Mutating a minibinder against a Halobacillus pathogenicity locus protein

The target is the Halobacillus pathogenicity locus protein, or possibly one domain of it: MVSVKLPLTEQEKLALRHNKVKLKEVHECGAADLAEKLDVTKERAERLISSAYFQQIPGIGPSFARNLTDLGFTKLEQLKEYQGPELLNRLEKFYECQIDPCVEDTLWQITYYARTGDLDKQWYDFTSKRKTYRDKNGYPKDRPKRKG

The starting design is a minibinder of 70 residues: MLTLKEHVQKILEYVKAEGMNLDTFIEMLESSDTPESIGHIYGNSPEYPKEDEKLFKEIIKELKEAKKNQ

The predicted pose of the binder on its target:
Amino acid sequence: MVSVKLPLTEQEKLALRHNKVKLKEVHECGAADLAEKLDVTKERAERLISSAYFQQIPGIGPSFARNLTDLGFTKLEQLKEYQGPELLNRLEKFYECQIDPCVEDTLWQITYYARTGDLDKQWYDFTSKRKTYRDKNGYPKDRPKRKG
Amino acid sequence: MLTLKEHVQKILEYVKAEGMNLDTFIEMLESSDTPESIGHIYGNSPEYPKEDEKLFKEIIKELKEAKKNQ
Repeated sequence: MVSVKLPLTEQEKLALRHNKVKLKEVHECGAADLAEKLDVTKERAERLISSAYFQQIPGIGPSFARNLTDLGFTKLEQLKEYQGPELLNRLEKFYECQIDPCVEDTLWQITYYARTGDLDKQWYDFTSKRKTYRDKNGYPKDRPKRKG
Repeated sequence: MLTLKEHVQKILEYVKAEGMNLDTFIEMLESSDTPESIGHIYGNSPEYPKEDEKLFKEIIKELKEAKKNQ
């Protein structure tokens, strides 16, 4: 059973309950309808819908779904043209801090899934390849500083 | 064979050595929900609880408890 978590405000939580919309159903909502029900912008509703959508994919949790939506992704197809390291670099630039290596492994996974339709490979199947890649190629010269 | 505590310690040491956040790693394990998600920590070691789903869930529970005590 898929468990969806969204970064909802207390008002948004109450509004979902009032309108009898379950978290696992959010990915099926129309953006305008959800925006009205939650009293939020259409953009906010689209972000919530996309986050819920990505969480339908096996191995994709709420934090990673937020990473994808923060980069502006709304559909799996959009990831076909990217490689994991490229997306990790973009994510670090977006957040202005270093991101945990296992998040890069998931970026390797989901871009692979987008290109191949293959769900048999999971993030941990890419760890060795990611380590080899980074050992050989490193990170961008302007990589953000480690937070904390 | 490793005890539950020894499995948990091995994983905590791995997380630290890799420079990872324990919360993030726990979420990754929960989302994957399979002993395969820790296989790379063990490699070809006979200590790897490859098919022991019950132990895997107990490991996750103890990792969460270890985090609370930090």

Every structure and outcome here reflects a computational view of the interface, not a laboratory measurement.

The site includes the target's D100, P101 and C102, and a helical stretch bearing W123, Y124, T127 and K131. From the binder's second helix, F25, M28 and S32 meet target W123, T24 meets target D100, and E27 and S31 reach the target segment from G59 to S63. On one side, binder E18 pairs with target K131, and binder loop residues M20 and N21 lie along target D100 to C102. On the other, binder T34, E36 and S37 gather around target Y124, with binder H40 against target W123 and T127.

Each round mutates the current lead, meaning the best design so far, initially the starting design. Mutated positions always belong to the binder.

1. The variant with E to K at position 18, M to I at position 20 and S to H at position 32 is predicted to bind far more weakly than the current lead. No reliable pose emerges. Lysine would put a positive charge beside target K131, where glutamate forms a salt bridge, so repulsion may contribute.

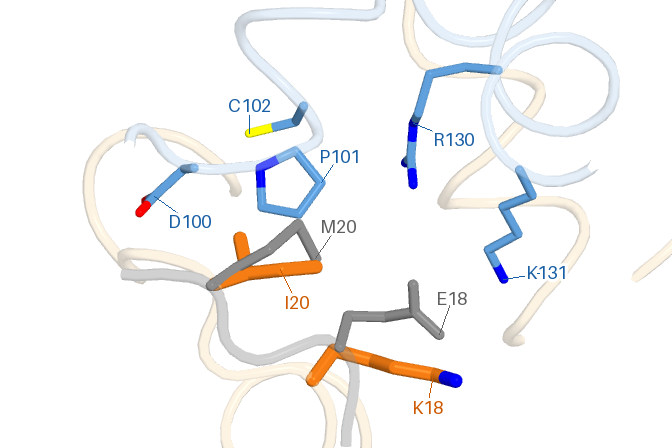
Positions 18 (E to K) and 20 (M to I) are overlaid on the earlier pose near target D100, P101, C102 and K131, with old side chains gray, new ones orange and target residues blue. In every panel, a dashed line is a polar contact in that particular model; some don't hold up in repeat predictions, and the text doesn't count them.

2. With A to E at position 17, N to A at position 21 and T to S at position 34, the binder is predicted to underperform the current lead. Position 17 has no lasting target contact either way, and binder A21 keeps the backbone hydrogen bond to target D100. Serine, lacking threonine's methyl group, loses the packing against target Y124, a plausible cost.

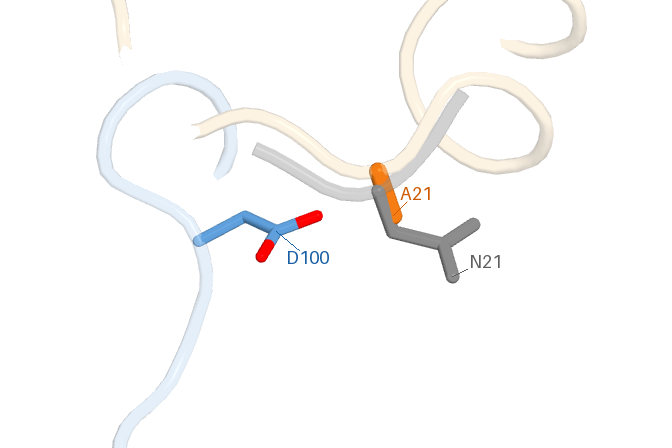
N to A at position 21 is shown with target D100.

3. Combining M to I at position 20, N to H at position 21 and M to G at position 28 is expected to destabilize the complex. The pose is uncertain, but glycine removes a side chain that rests on target C102 and W123, and it generally weakens helices.

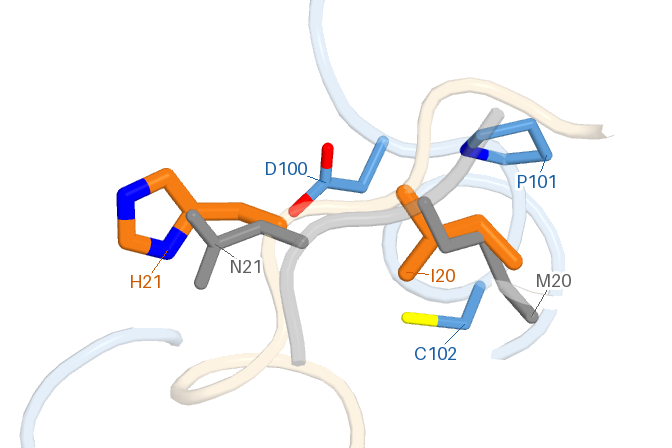
Positions 20 (M to I) and 21 (N to H) appear with target D100, P101 and C102.

4. The variant with N to A at position 21, T to D at position 24 and F to L at position 25 is predicted to show weaker binding than the current lead. Its placement is unresolved. Aspartate would face the like charge of target D100, threonine's hydrogen bond partner, while leucine gives up aromatic packing against target W123.

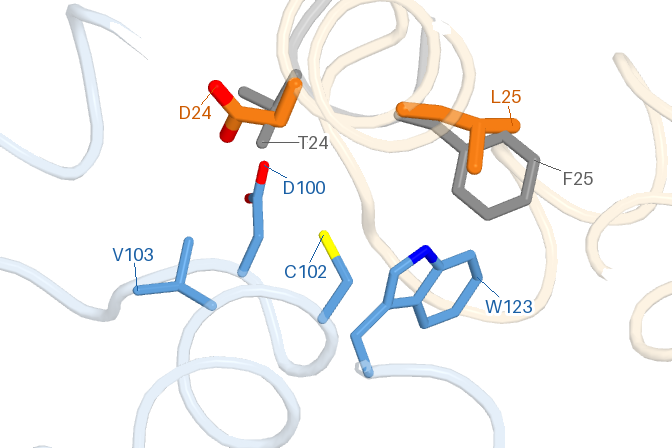
Positions 24 (T to D) and 25 (F to L) appear with target D100, C102 and W123.

5. With F to E at position 25, E to R at position 27 and L to P at position 29, the binder is predicted to fall far below the current lead. No dependable pose results. Proline probably disrupts the second helix, and glutamate puts charge where phenylalanine lies against target W123.

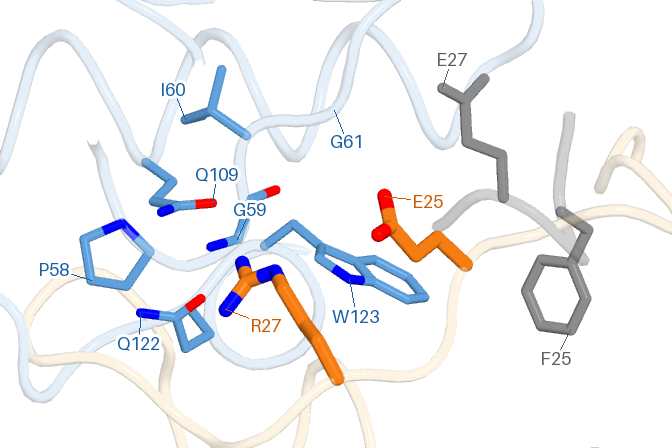
Positions 25 (F to E) and 27 (E to R) are overlaid on the earlier pose near target G59 and W123.

6. Together, E to Q at position 27, L to F at position 29 and E to I at position 36 greatly destabilize the modelled complex. In the current lead, these positions respectively hydrogen bond to target S63, graze target W123 and lean on target Y124. Without a trustworthy new pose, the contacts do not explain the loss.

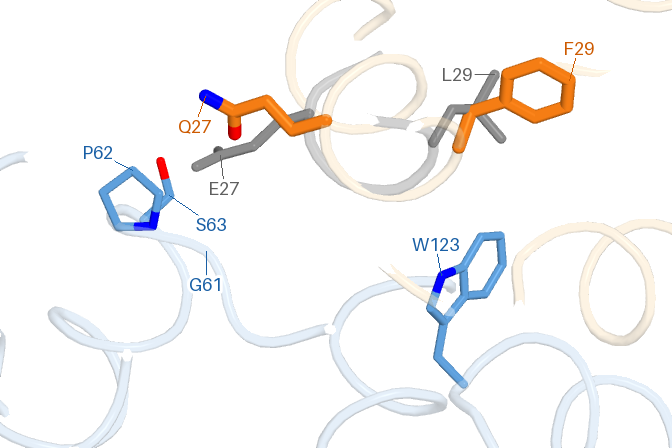
Positions 27 (E to Q) and 29 (L to F) are overlaid on the earlier pose near target P62, S63 and W123.

7. The variant with E to K at position 18, N to F at position 21 and M to N at position 28 is expected to bind far more weakly than the current lead. Its pose is unsettled. Lysine again would oppose target K131, and asparagine may be too short to fill methionine's space between target C102 and W123.

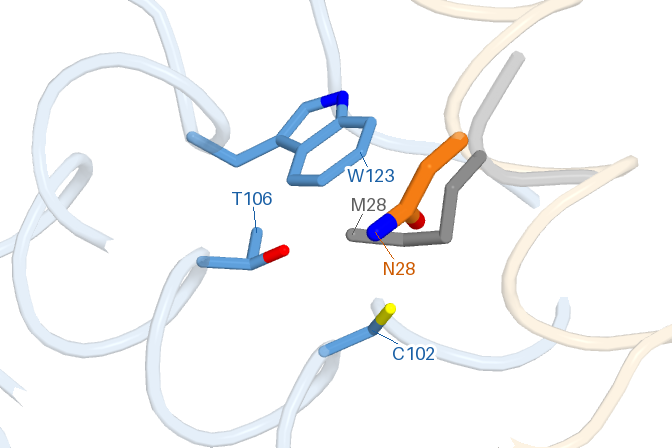
M to N at position 28 is shown with target C102, T106 and W123.

8. With E to R at position 18, N to H at position 21 and S to L at position 37, the binder is expected to trail the current lead by a wide margin. It cannot be placed reliably. Arginine reverses the charge facing target K131, and leucine may crowd target Y124 where serine fits.

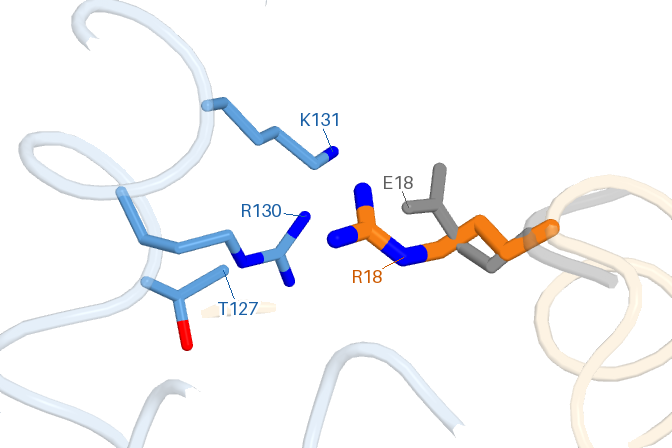
E to R at position 18 is overlaid on the earlier pose near target T127, R130 and K131.

9. The predicted outcome of E to Y at position 27, M to W at position 28 and L to M at position 29 is a much less stable complex. No clear arrangement emerges. Tryptophan may be too large for the space by target C102 and W123, and tyrosine may not reproduce glutamate's hydrogen bonding to target S63.

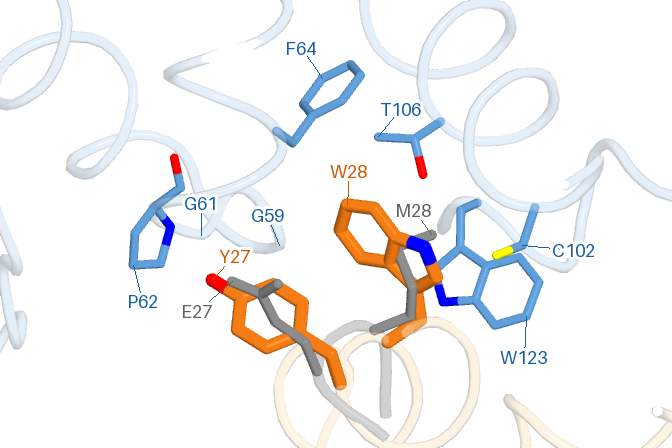
Positions 27 (E to Y) and 28 (M to W) appear with target P62, C102 and W123.

10. The variant with E to H at position 18, S to T at position 31 and S to F at position 32 is expected to show far weaker binding than the current lead. The geometry is uncertain, but histidine lacks the negative charge that pairs with target K131, and phenylalanine cannot replace serine's hydrogen bond to target W123.

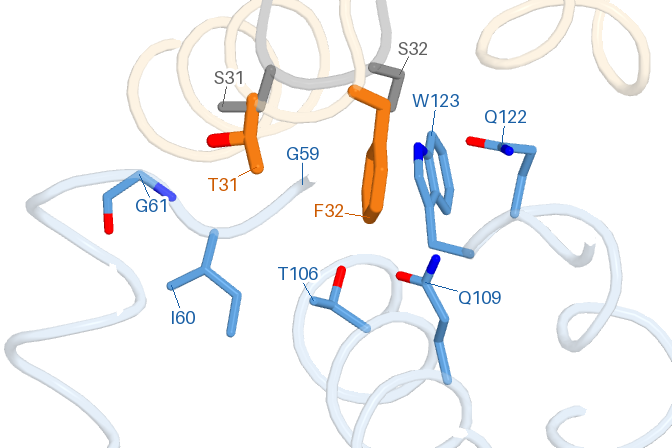
Positions 31 (S to T) and 32 (S to F) appear with target G59, Q122 and W123.

11. With E to D at position 18, S to Y at position 32 and H to K at position 40, the binder is predicted to greatly underperform the current lead. No firm pose is found. Aspartate may fall short of target K131, tyrosine may crowd target W123, and lysine removes a ring that rests on target W123 and T127.

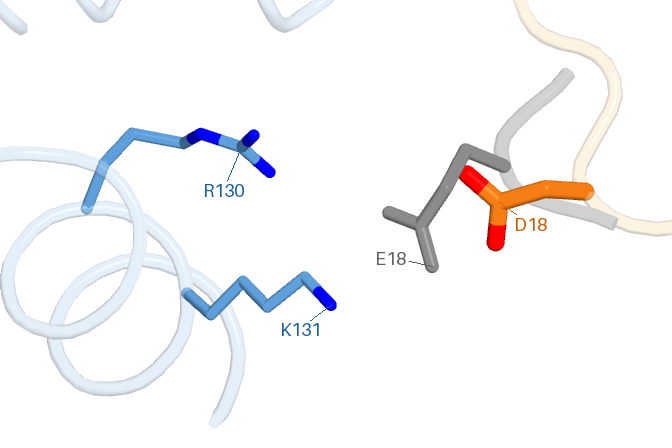
E to D at position 18 is overlaid on the earlier pose near target R130 and K131.

12. Combining M to H at position 28, S to N at position 32 and E to K at position 36 is predicted to stabilize the complex greatly. Binder H28 keeps methionine's packing against target C102 and W123 and extends it to V103. It also hydrogen bonds to target T106 and the C102 backbone, while its own backbone bonds to target W123. A compact ring with polar nitrogens seems to suit this partly polar pocket. Binder N32 retains the hydrogen bond to target W123, adds another to Q122 and nestles against Q122 and Y124. Position 36 contacts target Y124 as before. No mutation can be credited alone, and all three pass into the new lead.

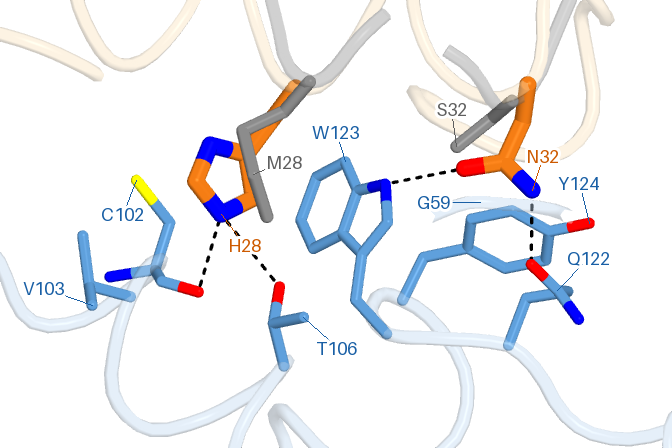
Positions 28 (M to H) and 32 (S to N) appear with target C102, V103, T106, Q122, W123 and Y124.

13. The variant with N to K at position 21, D to S at position 23 and K to L at position 67 is predicted to show stronger binding than the current lead. Binder K21 preserves the backbone hydrogen bond to target D100 and adds a salt bridge with it. Positions 23 and 67 make no sustained target contact before or after. The charge pair is thus a likely explanation, though it is not tested alone. All three mutations are carried forward.

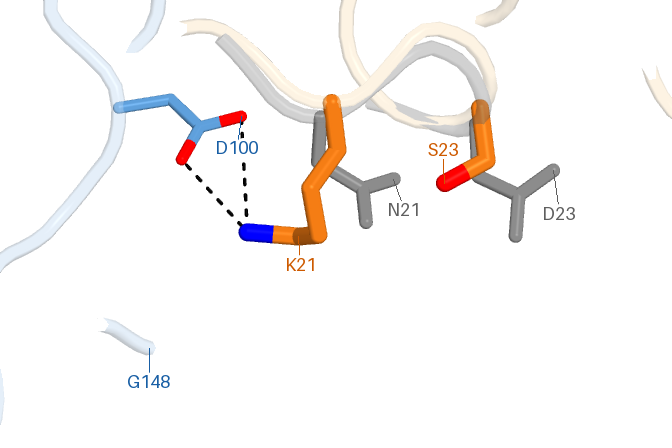
Positions 21 (N to K) and 23 (D to S) appear with target D100 and G148.

14. With S to E at position 31, T to D at position 34 and P to N at position 46, the binder is expected to fall far short of the current lead. Its pose is unresolved. Acidic side chains may fit poorly where small neutral ones touch target G59 and Y124. Binder P46 has no steady contact to lose.

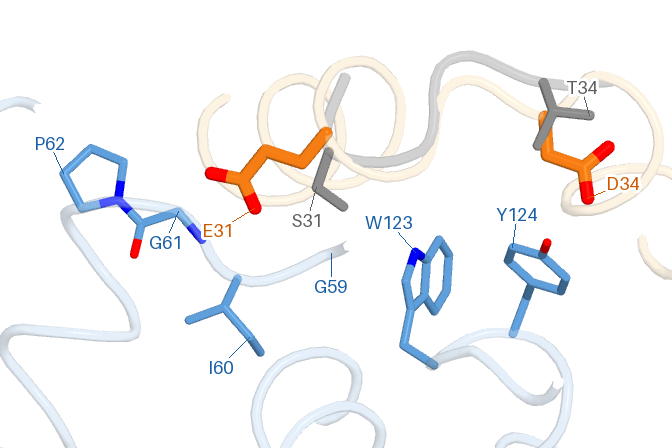
Positions 31 (S to E) and 34 (T to D) are overlaid on the earlier pose near target G59 and Y124.

15. Together, F to I at position 25, S to E at position 31 and T to D at position 34 destabilize the modelled complex. The binder docks differently, and these positions leave target W123, G59 and Y124. Binder I25 only brushes target D100, binder E31 grazes target R146 and G148, and binder D34 lies against target C97 and K147. The new contacts apparently fail to compensate.

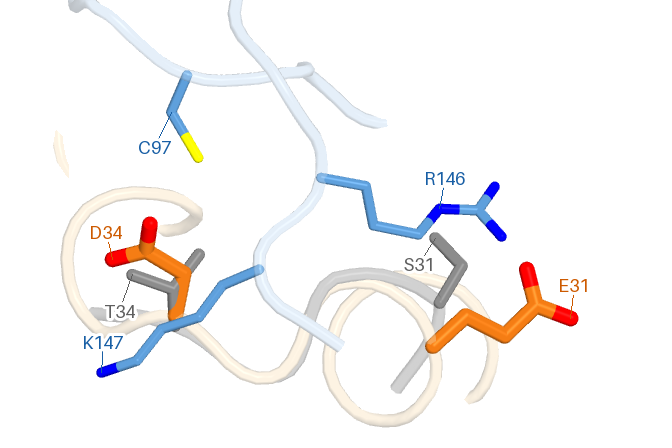
Positions 31 (S to E) and 34 (T to D) appear near target C97, R146 and K147, with the earlier binder overlaid on the variant's pose.

16. The variant with S to E at position 31, N to A at position 32 and K to E at position 36 is expected to bind far more weakly than the current lead. The pose changes again. Binder E31 trades target G59 for P101 and a salt bridge with R130, while binder E36 trades target Y124 for C97, R146 and K147. Alanine loses the hydrogen bonds to target Q122 and W123 and makes only glancing contacts. Since the starting design accommodates E36, the other mutations are likelier causes.

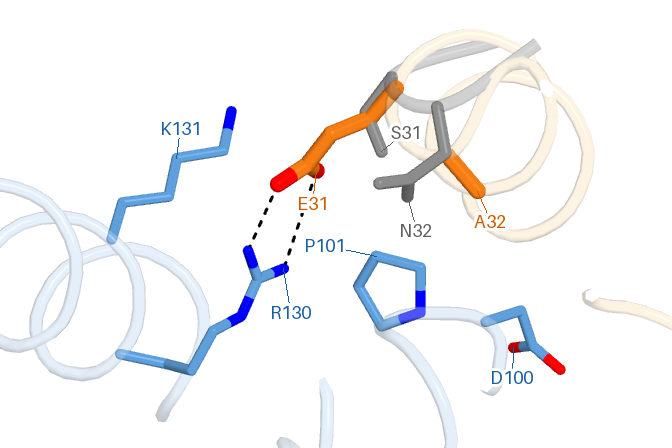
Positions 31 (S to E) and 32 (N to A) appear near target D100, P101 and R130, with the earlier binder overlaid on the variant's pose.

17. With F to Y at position 25, H to N at position 28 and N to G at position 32, the binder is predicted to do far worse than the current lead. No convincing pose remains. Asparagine is polar but lacks the ring that fits among target C102, V103 and W123, while glycine has no side chain to offer target Q122.

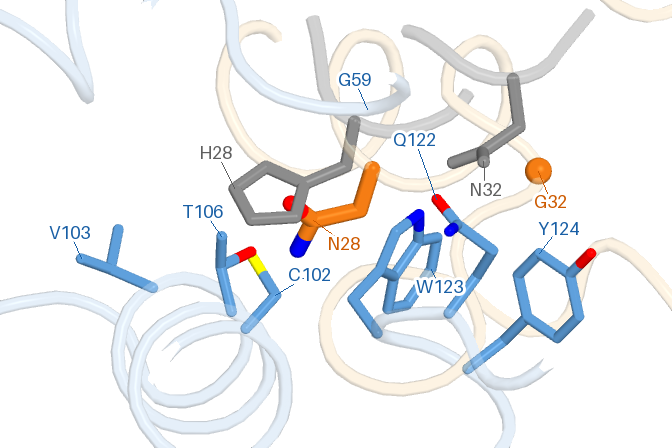
Positions 28 (H to N) and 32 (N to G) are overlaid on the earlier pose near target C102, T106, Q122 and W123.

18. The computed outcome of Y to F at position 14, K to M at position 21 and E to N at position 27 is a much less stable complex. In the current lead, binder Y14 only skims target T127 and K131, and binder E27 now only skims target S63. Methionine cannot form the salt bridge with target D100, which may matter, though the uncertain pose leaves the cause open.

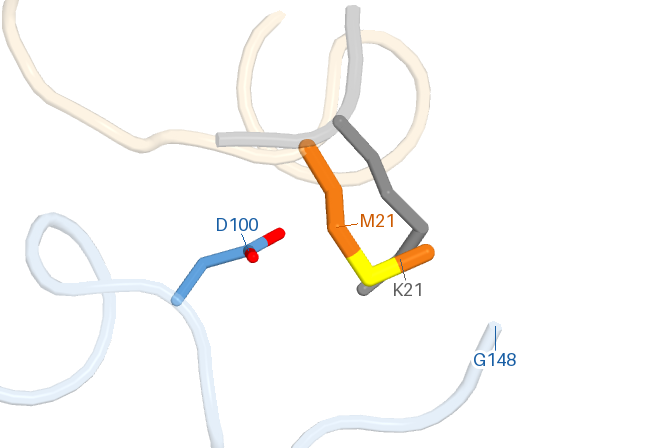
K to M at position 21 is shown with target D100 and G148.

19. The variant with E to P at position 18, E to S at position 27 and T to S at position 34 is predicted to show far weaker binding than the current lead. It has no well-defined placement. Proline removes the charge paired with target K131 and may distort the first helix, while binder S34 may lose touch with target Y124, as in round 2.

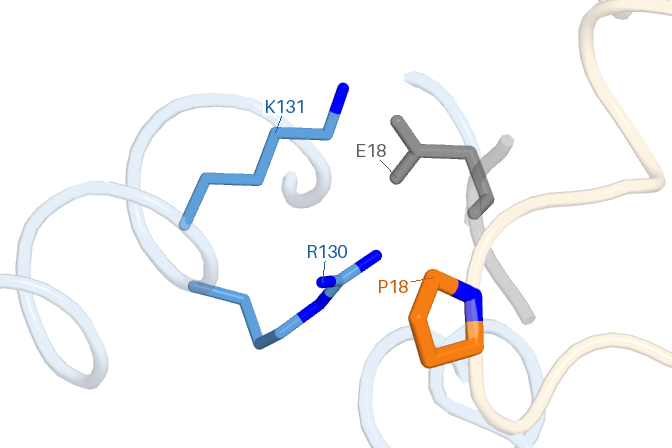
E to P at position 18 is overlaid on the earlier pose near target R130 and K131.

The best design overall is the lead from round 13, carrying K21, S23, H28, N32, K36 and L67. Its interface is modelled with confidence, and it is predicted to bind far better than the starting design.

Its sequence is: MLTLKEHVQKILEYVKAEGMKLSTFIEHLESNDTPKSIGHIYGNSPEYPKEDEKLFKEIIKELKEALKNQ

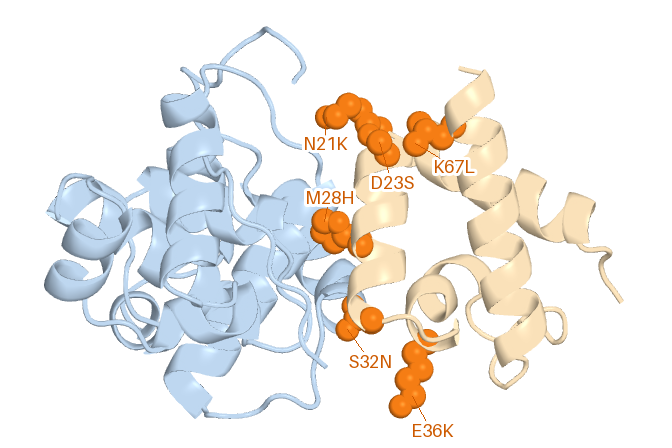
The final complex shows the target in pale blue, the binder in pale orange and the side chains that differ from the start as orange spheres.

Against this target, the predictions favor a second helix that combines close packing with hydrogen bonding around target W123. That means an aromatic residue at position 25, a compact polar ring such as histidine at 28 to reach target C102, V103 and T106, and a small amide at 32 to reach target Q122.

Around this core they favor complementary charges, with glutamate at position 18 for target K131 and lysine at 21 for target D100, supported by a hydrophobic M20 and a neutral, hydrogen-bonding T24 on the binder. Binder S31 stays small beside target G59, binder T34, K36 and S37 cover target Y124, and the ring of binder H40 rests on target W123 and T127.

The predictions disfavor like charges facing target K131 or D100, acidic residues at positions 31 and 34, undersized or very bulky residues at 28, rings or loss of hydrogen bonding at 32, and proline within the contacting helices. Because every round changes several residues together, each of these preferences remains an inference.